# Nanobody variants against a bacterial DksA/TraR zinc finger protein

The target is a bacterial zinc finger DksA/TraR C4-type domain-containing protein.

Target sequence: MDSLAREARDALVQRGERLRSRARPPPSVPEPGSLLSEAERQELLDIDAALQRIAGGQFGRCERCGGAMGRHRLRAIPEARYCMTCATLGR

Starting nanobody, numbered sequentially along the chain: QVQLVESGGGMVQPGGSLRLSCAASGFILNVLLMSWVRRAPGKGPEWVSDIVYEGDGTWYADSVKGRFTISRDNAKNTLYLQMNSLKPEDTALYYCARLARIGGIGRLHWGQGTQVTVSS

Folding the sequences together gives this model.
């Protein structure tokens, strides 16, 4: 695993842990203000999918075309699923 | 709601120049990268250039290196593409995009595109 992939994995794990802790309300706090928003649920799904790509040796590969994504883009958004070209097609 | 509007396209002869602009009509927080992408007639989209929102990073497709320059003016909320030494192969609809992180999610905002035609 290269250094960018390791950096991305560590960041995604930490972000996922923060989101999961917010999904589990403390025993002493009444519901329902502890639940994740729809956007936060989508973020957790994207994080988990990116972690699976890292574990499978597919980090930085576009899910649609298989092409490599720019490393500067991956540093900014490690959970990115698509290269810029394929993201344009999905408009 | 944010709207991106490209302008500056038009018809130009080979060897000519154009400067594209992309103005944002709203306030976008946490912008990370800004991009130009083009689509030639009958072809799929082609990435052209990226620039970081903060700092000095710029990146170009090999087909445009040395001829195109991406820049920005954050005070005016505007992204630019200076296109020099234009070729017929540069004929395309040019879109701008902004990549921002909103609520922990990366989101792309796209413009409508501006047409560039390079022809004798």
């Amino acid at each position: 695993m290269d250094s960018l992939a390791r950096e991305a994995r560590d960041a995604l794990v930490q972000r996922g842990e923060r989101l999961r802790s917010r999904a589990r309300p403390p025993p002493s706090v009444p519901e329902p203000g502890s639940l994740l928003s729809e956007a936060e649920r989508q973020e957790l799904l994207d994080i988990d999918a990116a972690l699976q790509r890292i574990a499978g040796g597919q980090f930085g590969r576009c899910e649609r075309c298989g092409g490599a994504m720019g490393r500067h883009r991956l540093r900014a958004i490690p959970e990115a699923r698509y290269c810029m070209t394929c993201a344009t097609l999905g408009r | 709601q944010v709207q991106l509007v490209e302008s500056g396209g038009g018809m130009v002869q080979p060897g000519g120049s154009l400067r594209l602009s992309c103005a944002a009509s709203g306030f976008i927080l946490n912008v990370l990268l800004m991009s130009w992408v083009r689509r030639a007639p009958g072809k799929g989209p082609e990435w052209v250039s990226d620039i970081v929102y903060e700092g000095d990073g710029t990146w170009y497709a090999d087909s445009v290196k040395g001829r195109f320059t991406i820049s920005r003016d954050n005070a005016k909320n505007t992204l630019y593409l200076q296109m020099n030494s234009l070729k017929p192969e540069d004929t395309a609809l040019y879109y701008c995009a902004r990549l921002a992180r909103i609520g922990g999610i990366g989101r792309l905002h796209w413009g409508q595109g501006t047409q560039v035609t390079v022809s004798s």

All structures and outcomes here are computed, so the rankings reflect predicted interface quality and not measured affinity.

## CDR3 and neighbouring positions

The first design combines p.Ile105Val and p.Leu108Ile in the binder's CDR3, and it outperforms the starting nanobody in silico. Ile105 rests against target Ala39, whereas Val105 has no steady partner, and position 108 trades packing on target Met84 for a glancing contact with target Ala87. Binder Leu99 now reaches Met84, so the benefit may come from a resettling of the loop. This design becomes the current lead.

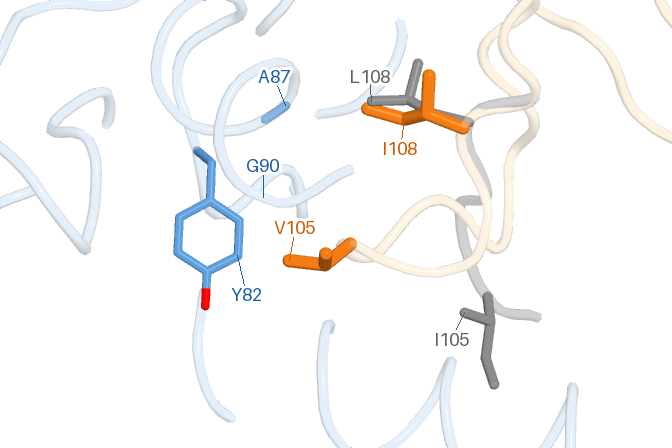
The p.Ile105Val and p.Leu108Ile sites near target Tyr82, Ala87 and Gly90, with the old binder laid onto the new pose, old side chains gray, new ones orange and target residues blue. Here and below, any dashes link polar atoms that lie close in one sampled model; the discussion ignores those that don't recur across predictions.

With p.Arg101Phe and p.Ile108Leu, the design underperforms the current lead by a wide margin in silico and has no reliable pose. Binder Arg101 forms a salt bridge with target Glu79 and a hydrogen bond to the backbone of target Ala76, despite lying against the target's like-charged Arg15. Phenylalanine can make neither bond. Since Leu108 only restores the starting residue, losing arginine is the likelier cause, although it is not isolated.

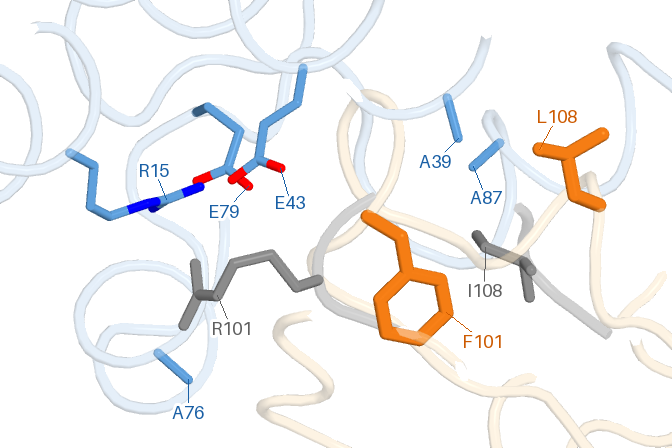
The p.Arg101Phe and p.Ile108Leu sites, with target residues including Arg15, Ala76, Glu79 and Ala87.

Pairing p.Asp50His in CDR2 with p.Leu99Trp in CDR3 heavily underperforms in silico, leaving the binder's placement uncertain. In the current lead, Asp50 hydrogen-bonds to target His72 and forms a salt bridge with target Arg73, while Leu99 sits against target Arg73, Ile77 and Met84. Histidine removes the negative charge and tryptophan may crowd its site, so either could be responsible.

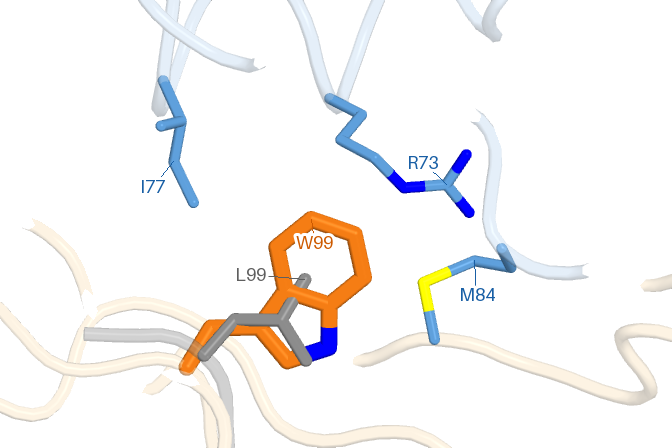
The p.Leu99Trp site beside target Arg73, Ile77 and Met84, with the variant laid onto the earlier pose.

A design carrying p.Leu32Trp in CDR1 and p.Ile102Trp in CDR3 also underperforms greatly in silico. Binder Leu32 makes a hydrophobic contact with target Ile77, while Ile102 has no consistent partner. Two large rings may be hard to accommodate, but there is no dependable pose in which to check this.

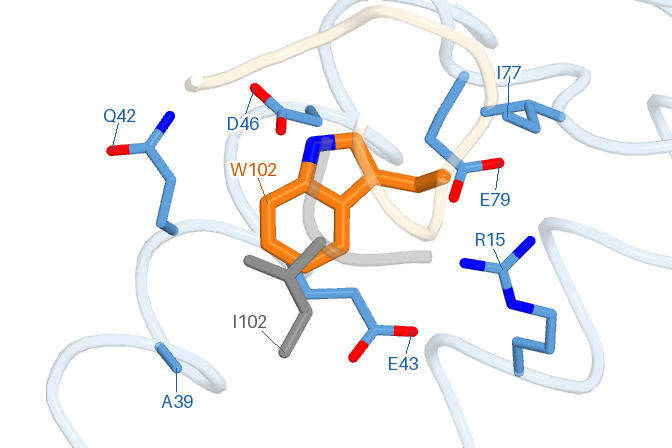
The p.Ile102Trp variant laid onto the earlier pose, with target residues including Arg15, Glu43, Ile77 and Glu79.

The combination of p.Arg101Leu and p.Ile102Met strongly underperforms the current lead in silico and yields no trustworthy complex. Like phenylalanine, leucine cannot replace arginine's polar bonds to target Ala76 and Glu79. This again suggests that Arg101 matters, though a second mutation accompanies its loss each time.

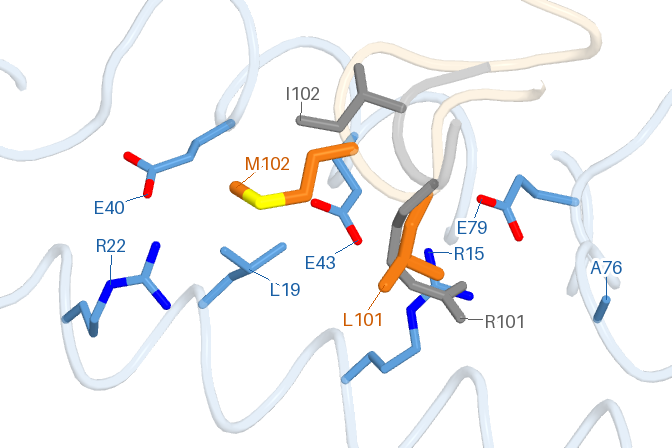
The p.Arg101Leu and p.Ile102Met sites, with target residues including Arg15, Glu43, Ala76 and Glu79.

With p.Val105Ala and p.Ile108Ala, the design underperforms in silico and its pose is unresolved. Binder Val105 has no stable contact and Ile108 only grazes target Ala87, so direct contacts explain little. The branched side chains may help CDR3 keep its shape.

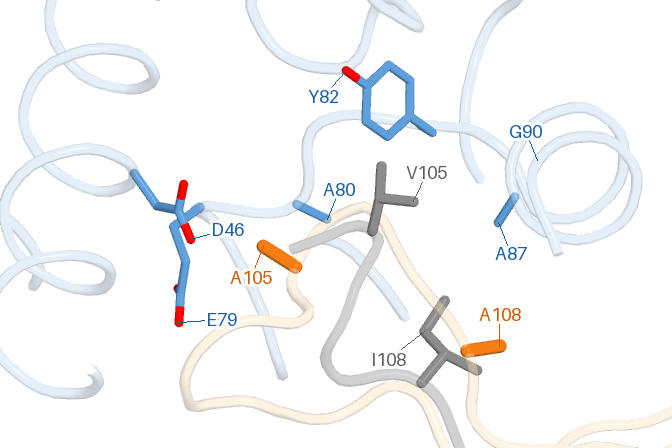
The p.Val105Ala and p.Ile108Ala variant laid onto the earlier pose, with target residues including Asp46, Glu79, Tyr82 and Ala87.

The single mutation p.Leu99Glu outperforms the current lead by a large margin in silico. Leucine offers only nonpolar packing against target Arg73, Ile77 and Met84. Glutamate keeps the Ile77 contact and forms a salt bridge with Arg73, a charge match that probably explains the gain. Elsewhere, binder Val105 gains target Glu43, while binder Leu33 and Arg101 lose their packing on target Ala76 and Arg15, respectively. Glu99 is carried forward.

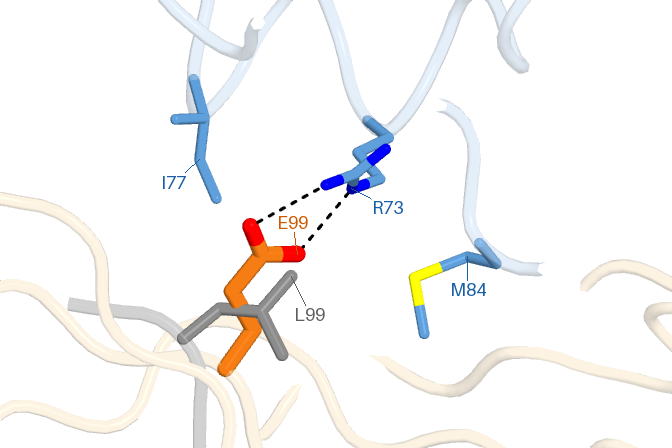
The p.Leu99Glu site with target Arg73, Ile77 and Met84.

## The CDR3 glycines, with CDR1 and CDR2 sites

Adding p.Ser35Phe and p.Gly104His gives a design that underperforms the new lead severely in silico. In CDR1, Phe35 lies against target Met84, which serine only brushes. His104 meets target Gln42 in place of glycine's faint contacts with target Arg15, Glu43 and Glu79. However, binder Leu33, Val37 and Val105 lose target His72, Met84 and Gln42, respectively, suggesting that the added bulk displaces existing contacts.

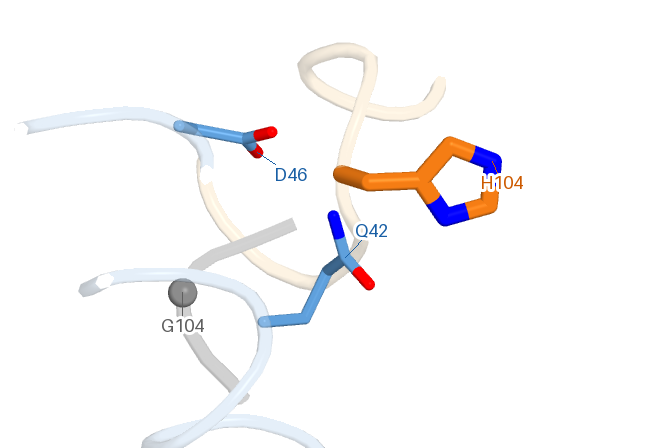
The p.Gly104His site near target Gln42 and Asp46, with the old binder laid onto the new pose.

Together, p.Val52Ser and p.Gly106Val outperform the current lead in silico. Position 52 in CDR2 makes no steady contact before or after. Gly106 has none either, but Val106 settles against target Ile77 and Glu79. This extra packing is a plausible source of the gain, although the mutations are not tested separately. Both are carried forward.

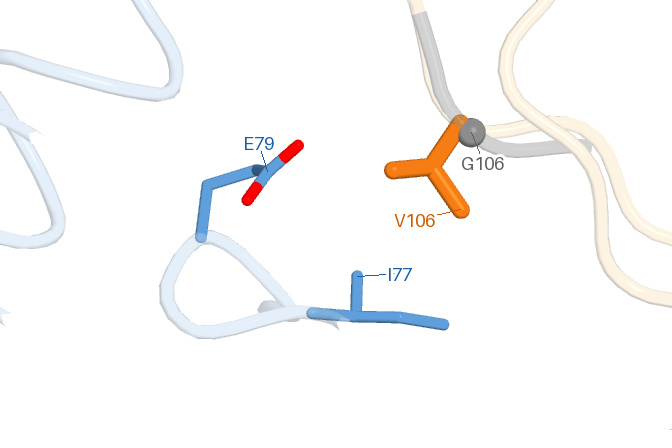
The p.Gly106Val site with target Ile77 and Glu79.

## Around target His72 and Arg73

On its own, p.Trp59Gln in CDR2 greatly underperforms the current lead in silico. Glutamine still touches target His72, as tryptophan does, but binder Asp50 loses its hydrogen bond and packing there, and binder Val106 loses target Glu79. The broad indole ring may support this region in a way that a flexible amide cannot.

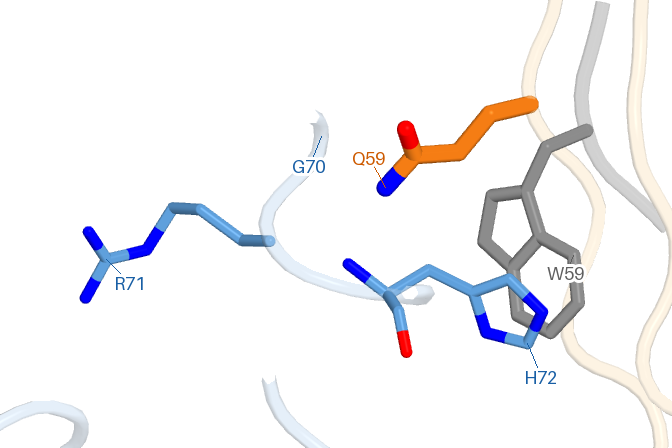
The p.Trp59Gln site with target Gly70, Arg71 and His72.

The design with p.Ser52His and p.Glu99Asp underperforms by a wide margin in silico. Asp99 retains the salt bridge to target Arg73 and the contact with target Ile77. His52 newly grazes target His72, which binder Leu33 no longer contacts. The shorter acid or the larger histidine could disturb the fit, but these modest changes do not clearly explain so large a drop.

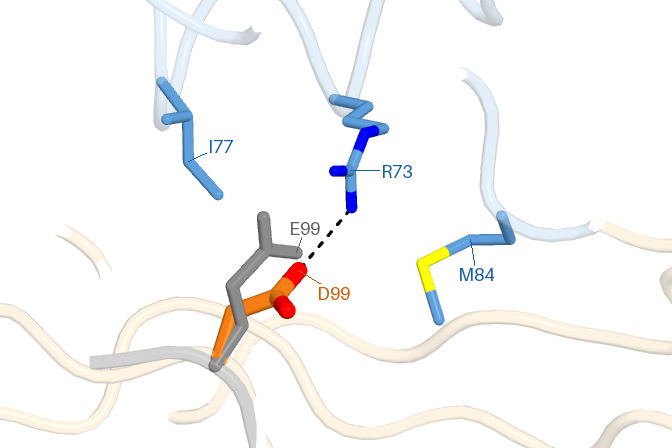
The p.Glu99Asp site with target Arg73, Ile77 and Met84.

Combining p.Trp59Asn with p.Gly104Asn also underperforms heavily in silico. Asn59 stays against target His72, and Asn104 replaces glycine's light contacts with packing on target Ala39, Glu40 and Glu43, plus a hydrogen bond to Glu43. Binder Ile108 also gains target Met84. Against this, binder Asp50 loses its hold on His72, and Arg101 loses its hydrogen bond to target Ala76. The losses appear to outweigh the additions.

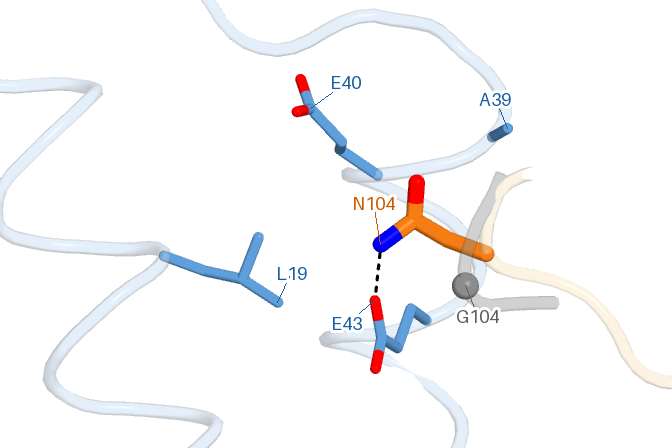
The p.Gly104Asn site with target Leu19, Ala39, Glu40 and Glu43.

With p.Trp59Leu alone, the design again strongly underperforms in silico. Leucine contacts target Arg71 as well as His72, but binder Val105 and Val106 lose target Glu43 and Glu79, respectively. The Asp50 hydrogen bond survives here, so its loss cannot explain every result at position 59. Polar and aliphatic replacements both fare poorly, which suggests a need for tryptophan's size or flat aromatic face.

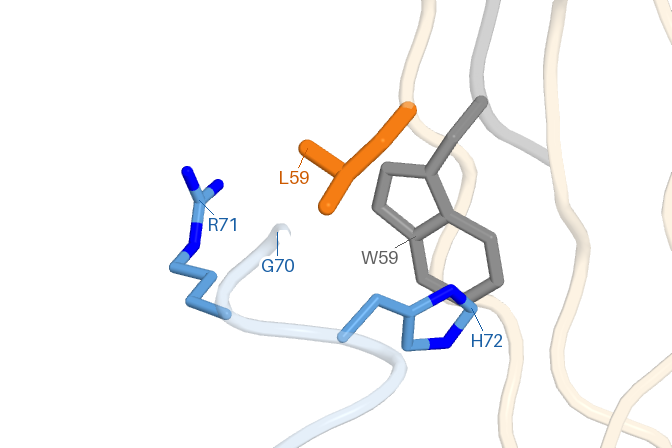
The p.Trp59Leu site with target Gly70, Arg71 and His72.

## CDR1 and CDR2 contacts

The pair p.Leu32Ile and p.Ser35Met underperforms the current lead by a large margin in silico. Ile32 keeps the contact with target Ile77, and Met35 engages target Met84 more fully than serine does. In the binder framework, Pro45 exchanges packing on target Thr85 for a backbone hydrogen bond, and Trp110 loses target Ala87. As with Phe35, extra bulk may shift this surface, but neither design isolates position 35.

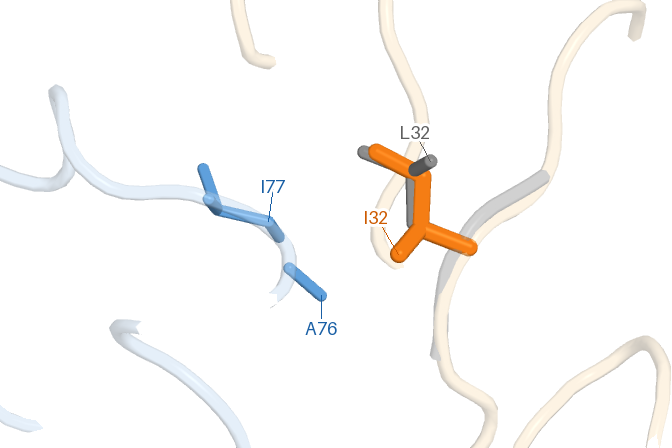
The p.Leu32Ile site with target Ala76 and Ile77.

The lone mutation p.Asp50Ile underperforms severely in silico, and the binder can no longer be placed reliably. Aspartate both rests against target His72 and hydrogen-bonds to it. Isoleucine's branched, nonpolar side chain cannot make that bond, which suggests that the site favors a compact polar partner.

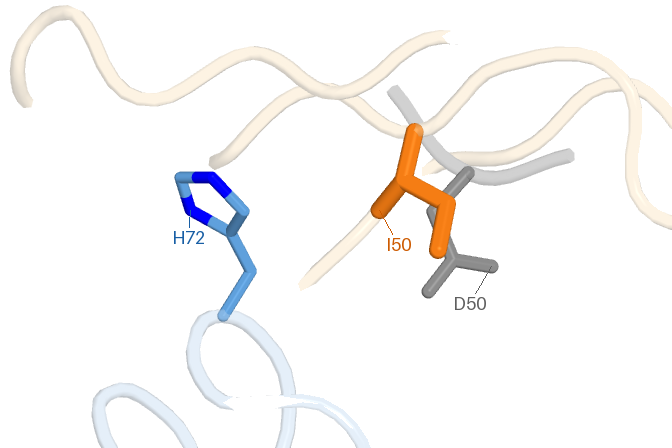
The p.Asp50Ile site with target His72.

A design with p.Leu32Trp and p.Gly103Tyr greatly underperforms in silico. Trp32 extends leucine's contact with target Ile77 to target Arg73 and Ala76, and binder Arg101 also gains Ile77. In CDR3, Tyr103 only skims target Ala39 and Glu43, as glycine does. The contacts do not account for the result.

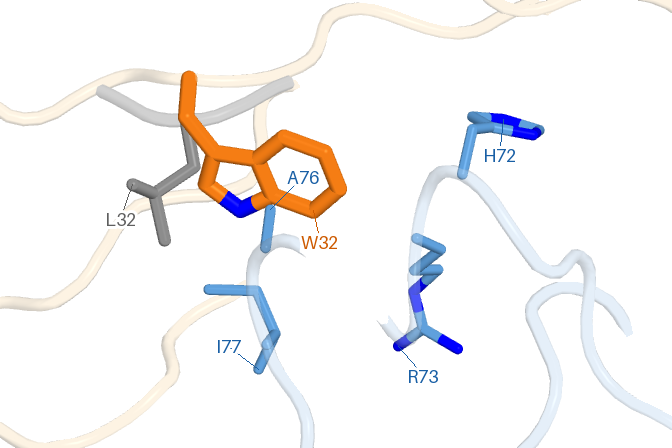
The p.Leu32Trp site with target His72, Arg73, Ala76 and Ile77.

## The interface as a whole

The best design of the series carries p.Val52Ser, p.Leu99Glu, p.Ile105Val, p.Gly106Val and p.Leu108Ile. It far outperforms the starting nanobody in silico, and its interface is predicted with confidence.

Final sequence: QVQLVESGGGMVQPGGSLRLSCAASGFILNVLLMSWVRRAPGKGPEWVSDISYEGDGTWYADSVKGRFTISRDNAKNTLYLQMNSLKPEDTALYYCAREARIGGVVRIHWGQGTQVTVSS

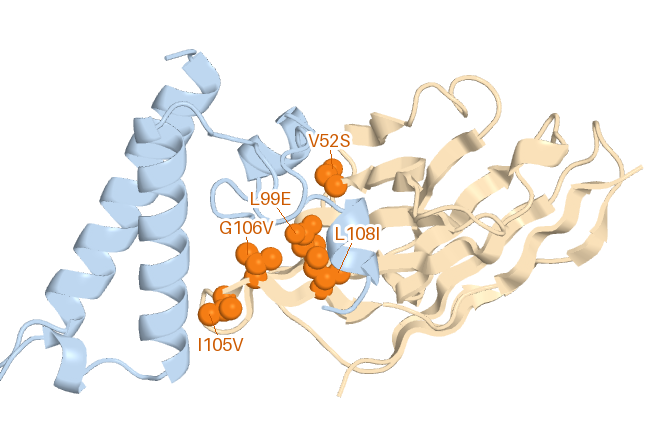
The whole final complex, with the target pale blue, the binder pale orange and the side chains that differ from the start as orange spheres.

The predictions favor a binder that matches the target's polar groups from His72 to Glu79. The clearest preferences, each supported by a single mutation, are binder Glu99 opposite target Arg73, and binder Asp50 and Trp59 at target His72. Paired mutations also point to arginine at binder position 101, bonding to target Glu79 and the Ala76 backbone.

Around these residues, the models favor medium-sized hydrophobic side chains: binder Leu32 and Val106 against target Ile77, Leu33 against target His72 and Arg73, and Val105 along the target helix at Ala39, Gln42 and Glu43. Binder framework residues Val37, Pro45, Trp47 and Trp110 cover the target helix from Met84 to Leu89, although they are never varied.

The predictions disfavor nonpolar replacements at binder positions 50 and 101, and smaller residues at 59. Designs with tryptophan at 32 or added bulk at 35 or 102 to 104 also rank poorly, though always as double mutants. New contacts are best sought where they leave the existing hydrogen bonds, salt bridges and packing intact.